How does a small protein grip a surface crowded with negative charge? The site on the bacterial nitrogen regulatory protein P-II is rich in glutamates, with polar groups and a few nonpolar side chains among them. A binder must make up for the water it strips from those groups. All structures and binding effects here are computed, and no design has been made or tested.

Target sequence: MKAVMIVYNHGITEEVDEALEKLSIRGFTRFINVHGQGSDKGEPHLGTHIWPSQNAVVLTVIEDDKVDPLLEEVRQINREAEEQGIHAFVWNIEKTV

Starting 88-residue binder: GAKEVKEKLKQIANNAIKDSYYRDSLIFKIQKASKRIREDKSEENFEKQLKIFLDEVAKKLPNQPGLKELLEKFAKAFKELYKEILKQ

The binder meets the target mainly through its second helix. Each step makes one or more replacements in the template, the best design so far, and is compared with it.

Step 1. What does Y21M + K35R + K60E do?

Result: Predicted affinity falls. Met21 packs against target His10, as the tyrosine did. But Glu60 turns a salt bridge with target Glu14 into a meeting of like charges, and Arg35 sits close to target Arg79. Repulsion is a plausible cause.

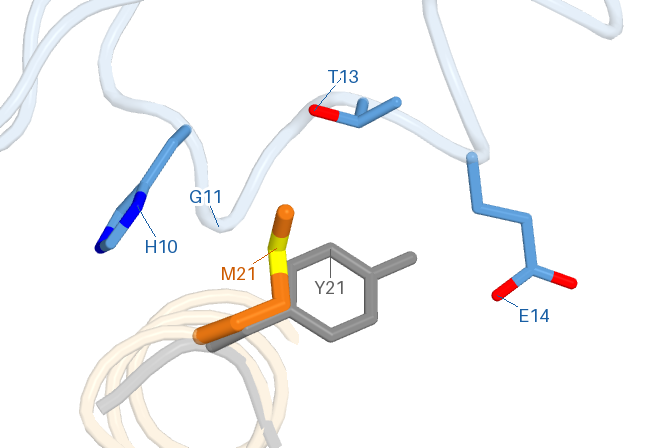
Y21M near target His10 and Gly11, with the old side chain gray, the new one orange and target residues blue. Only one of the repeated predictions is pictured each time, with dashes for its possible hydrogen bonds; the discussion ignores those that don't recur across predictions.

Step 2. How does K10R + Y21I + I27Y + F28Y fare?

Result: It is a poorer predicted binder. The binder's Phe28 nestles among target Ile12, Glu15, Ile77, Glu80 and Ala81, and the more polar tyrosine loses Ile77. Tyr27 only grazes target Gln84, while Arg10 keeps the salt bridge to target Glu83 but drops Glu82. Any of these losses could contribute.

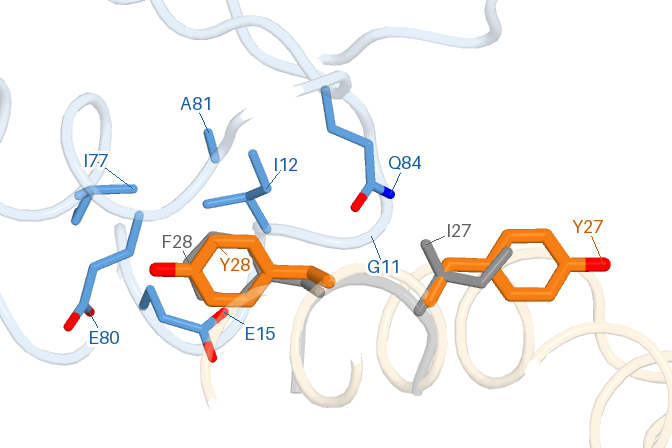
F28Y and I27Y with target Ile12, Ile77 and Gln84.

Step 3. What about S20F + D24T + Q31G + K35H?

Result: The design is predicted to bind more weakly. Phe20 and Thr24 give up hydrogen bonds to target His10, and Gly31 has no side chain to reach the backbone of target Glu80 and Ala81. His35 gains a bond to the backbone of target Arg79, apparently too little compensation.

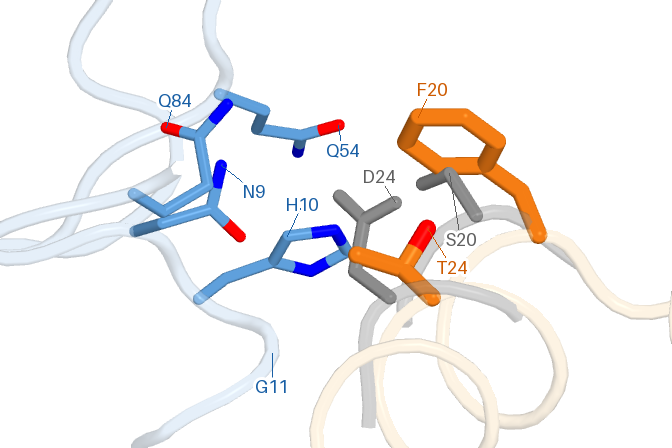
D24T and S20F with target His10, Gln54 and Gln84.

Step 4. Does K32R make a difference?

Result: Predicted affinity rises, and this becomes the template. Like the lysine, Arg32 forms a salt bridge with target Glu15 and packs on target Glu80. Arginine's broad, flat charged group may suit this acidic spot better, though the unchanged contacts cannot show that.

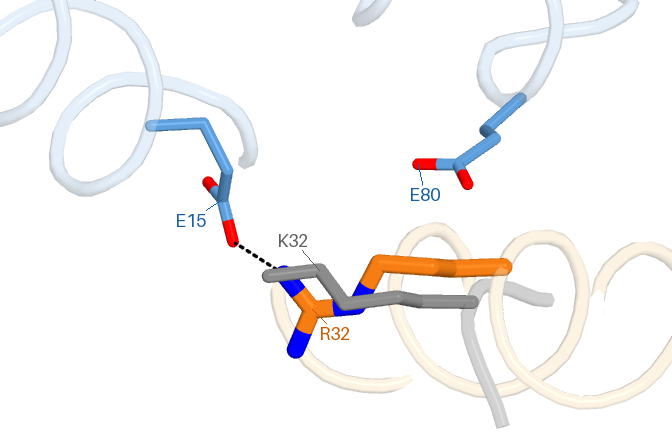
K32R with target Glu15 and Glu80.

Step 5. What happens with D24Q?

Result: This replacement is expected to hurt. In the second helix, Asp24 packs against and hydrogen-bonds to target His10. The longer glutamine bonds to target Gln84 but leaves His10, and the binder's Ile27 and Phe28 lose contacts with Gln84, which may explain the cost.

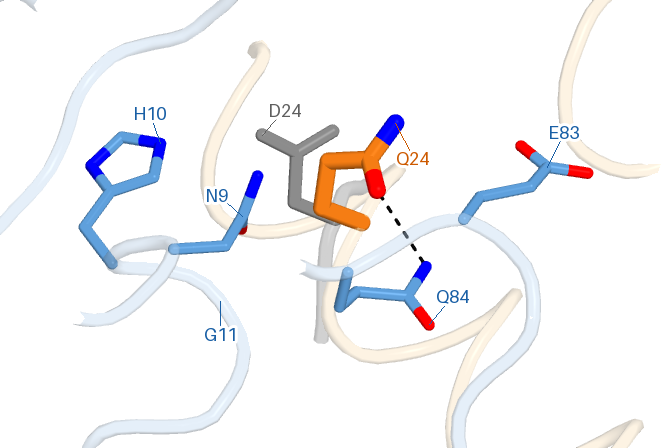
D24Q with target His10 and Gln84.

Step 6. How does D24G + K29Q + Q31V + K35Q compare?

Result: Predicted affinity falls sharply. No reliable bound structure emerges, so new contacts cannot be read. The replacements remove side chains that bonded to target His10, Glu14, Glu15 and Gln84, and glycine tends to destabilize a helix.

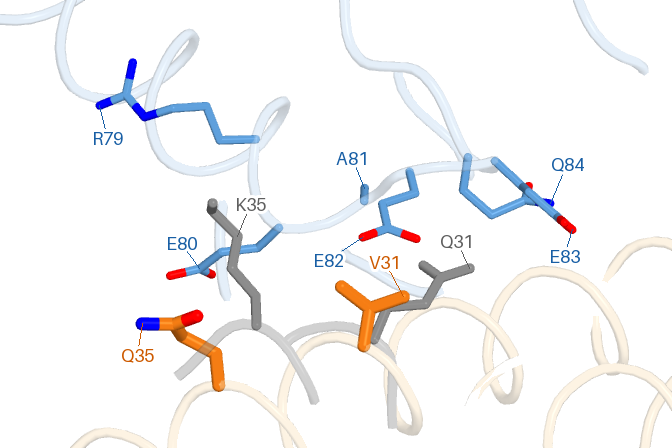
Q31V and K35Q with target Arg79, Glu80 and Gln84.

Step 7. And K3R + D24H + S25N?

Result: It is a much poorer predicted binder. Arg3 lacks the lysine's salt bridge to target Glu43, and His24 merely brushes target His10 and Gln84, where aspartate made hydrogen bonds. Asn25 adds bonds to target Gly11 and Glu15, but these do not seem to offset the losses.

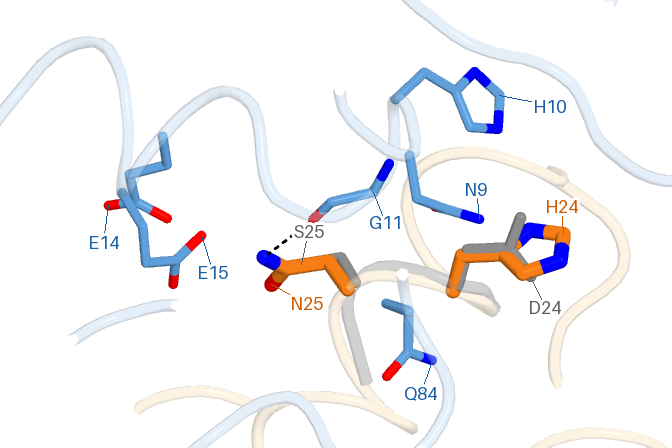
D24H and S25N with target His10, Gly11 and Glu15.

Step 8. What is the effect of K68G?

Result: Predicted affinity is about the same, and the template stays. Position 68 lies in the binder's fourth helix, where neither residue makes steady contact with the target.

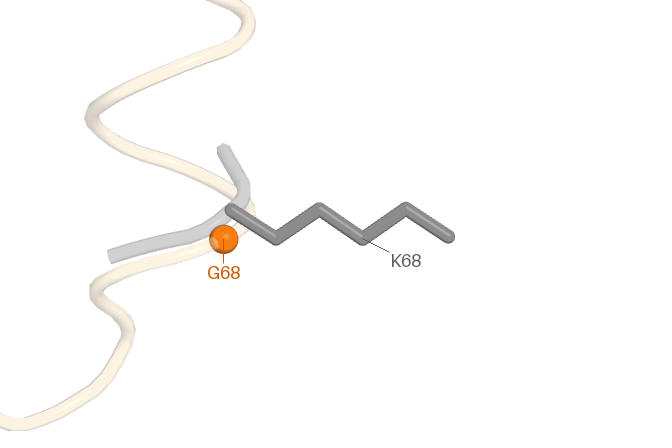
K68G, with no target residue near enough to draw.

Step 9. Where does F28L + K29L + K35E lead?

Result: The design is predicted to bind far more weakly. The smaller Leu28 no longer reaches target Ile77 or Ala81, Leu29 forfeits the salt bridges to target Glu14 and Glu15, and Glu35 hardly meets target Arg79. Lost packing and lost positive charge probably both matter.

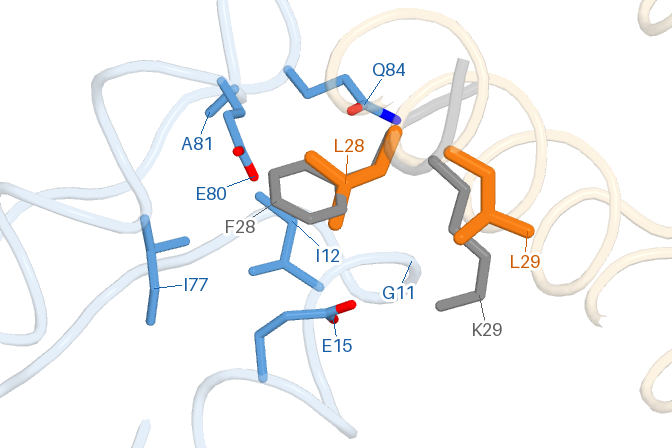
F28L and K29L with target Glu15, Ile77 and Ala81.

Step 10. What comes of E4A + D24Q + L26I + Q64H?

Result: This combination is predicted to bind more tightly and becomes the template. Gln24 leaves target His10, packs against target Asn9 and hydrogen-bonds to target Gln84. Since D24Q alone was unfavorable, the gain presumably depends on its companions. None of them holds a steady target contact, so how they help is unclear.

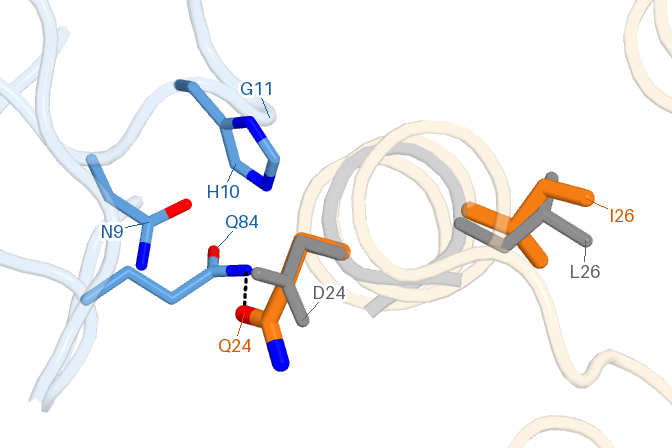
D24Q and L26I with target Asn9, His10 and Gln84.

Step 11. How does S20A + F28Y + Q31H + K35R do?

Result: It scores below the template in predicted binding. Ala20 cannot make the serine's hydrogen bonds to target His10 and Gln54. His31 bonds to target Glu82 and Glu83, abandoning the glutamine's partners, and the binder's Lys10 loses target Glu82. Tyr28 keeps its packing this time and adds hydrogen bonds, so the cost may lie elsewhere.

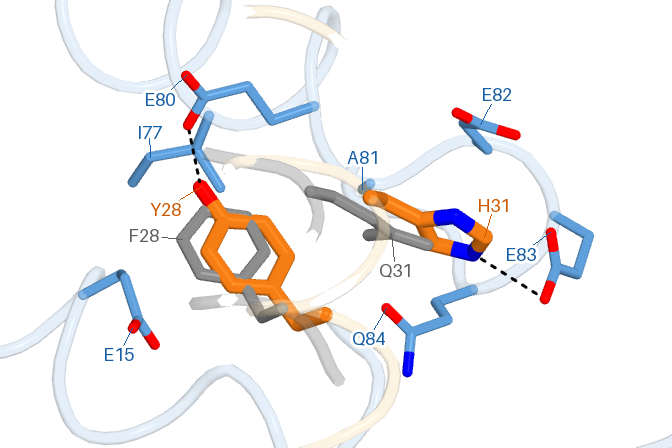
F28Y and Q31H with target Glu80, Glu82 and Glu83.

Step 12. What does S20L do by itself?

Result: Predicted affinity drops steeply. Leucine makes only glancing contact with target His10, and the hydrogen bonds to His10 and Gln54 disappear. Phenylalanine and alanine here also appeared in weaker predicted binders, suggesting that the serine hydroxyl is what counts.

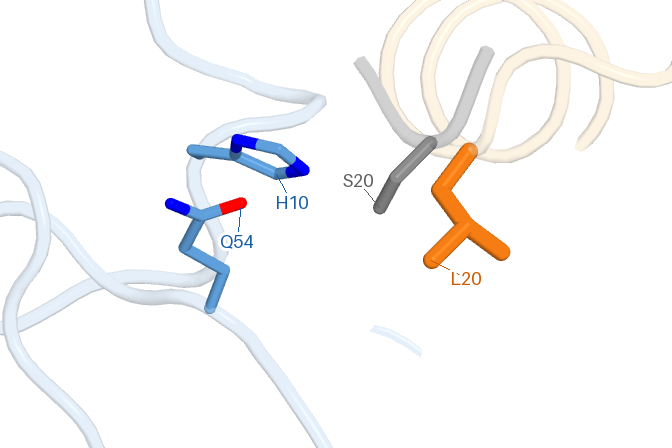
S20L with target His10 and Gln54.

Step 13. What about Q24N + S25H + F28A + Q31T?

Result: These replacements are expected to hurt badly, and the binder finds no dependable placement. Alanine removes the ring that lay against target Ile12 and Ile77, while positions 24 and 31 both get shorter side chains. The blame cannot be divided among them.

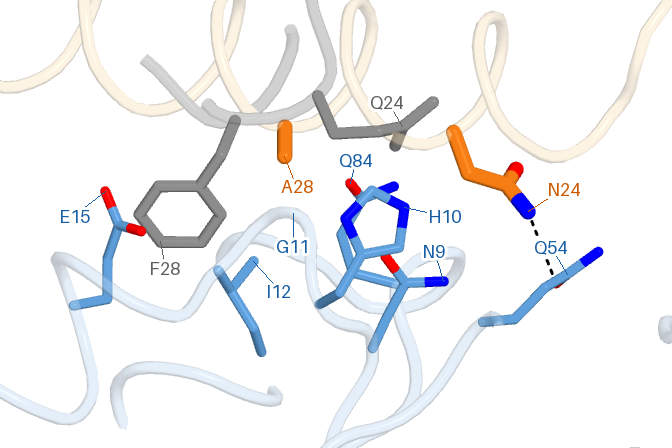
F28A and Q24N with target Asn9, Ile12 and Gln84.

Step 14. How does K29F fare?

Result: The design is predicted to bind more weakly. Lys29 pairs with target Glu14 and Glu15, whereas phenylalanine only skims Glu15. An uncharged ring seems a poor substitute for a positive charge beside these carboxylates.

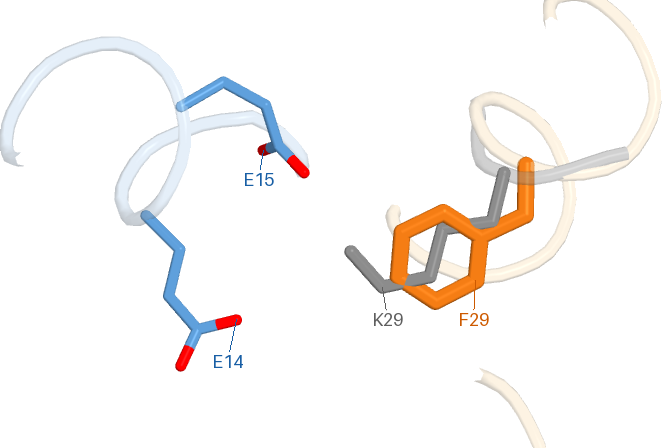
K29F with target Glu14 and Glu15.

Step 15. What follows from Y21H + F28M + K29Y?

Result: It is a far poorer predicted binder, with no trustworthy bound arrangement. The charge at position 29 goes again, along with the Phe28 ring and the tyrosine that rested on target His10 and Gly11. The combined loss may be too much for the helix to stay seated.

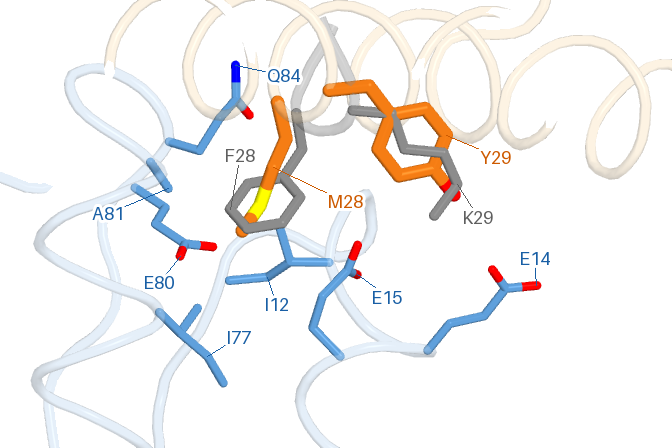
F28M and K29Y with target Ile12, Glu14 and Glu15.

Step 16. What does E7Q + E56D + K73E do?

Result: Predicted affinity rises, and the design becomes the template. Binder positions 7 and 73 have no steady target contact before or after. Asp56, in the third helix, comes near the like charge of target Glu14, and the binder's Arg32 loses its salt bridge to target Glu15. These contacts do not explain the gain.

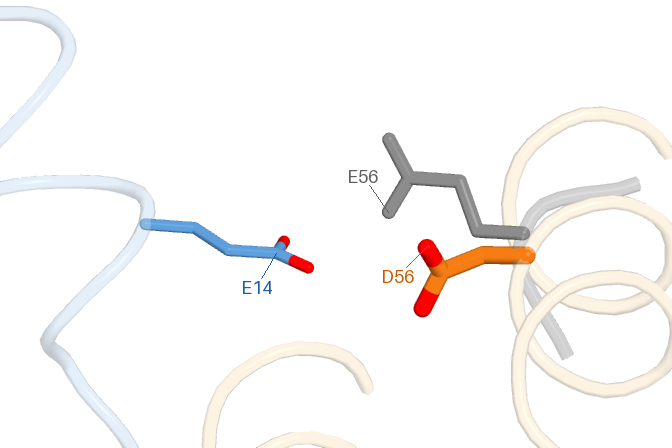
E56D with target Glu14.

That design is the best overall. It carries E4A + E7Q + D24Q + L26I + K32R + E56D + Q64H + K73E, has a confidently modelled interface, and is predicted to bind far more tightly than the start.

Final sequence: GAKAVKQKLKQIANNAIKDSYYRQSIIFKIQRASKRIREDKSEENFEKQLKIFLDDVAKKLPNHPGLKELLEEFAKAFKELYKEILKQ

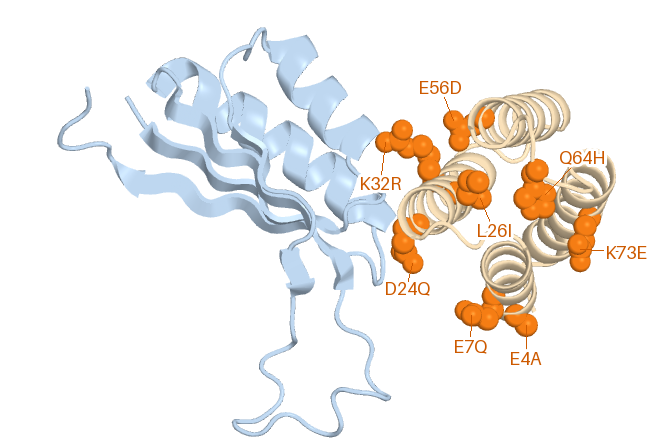
The final complex, with the target pale blue, the binder pale orange and side chains that differ from the start as orange spheres.

So what does this target want? The predictions favor a helix with a nonpolar anchor surrounded by polar and positive side chains. The binder's Phe28 is that anchor, against target Ile12, Ile77 and Ala81. Every design that changes it is a poorer predicted binder, although it is never changed alone.

Single replacements give the clearest evidence. They favor serine at binder position 20, hydrogen-bonded to target His10; lysine at 29, facing target Glu14 and Glu15; and arginine at 32, which ends up paired with target Glu80. The final model also uses binder Lys6, Lys10, Arg36 and Lys60 to meet target glutamates, and Gln31 to bond to the target's backbone and Gln84. Position 24 keeps a hydrogen-bonding side chain, with glutamine favored over aspartate only alongside other replacements.

The predictions argue against nonpolar side chains at binder positions 20 and 29 and, less directly, against shrinking Phe28 or Gln31 or reversing the charge of Lys60.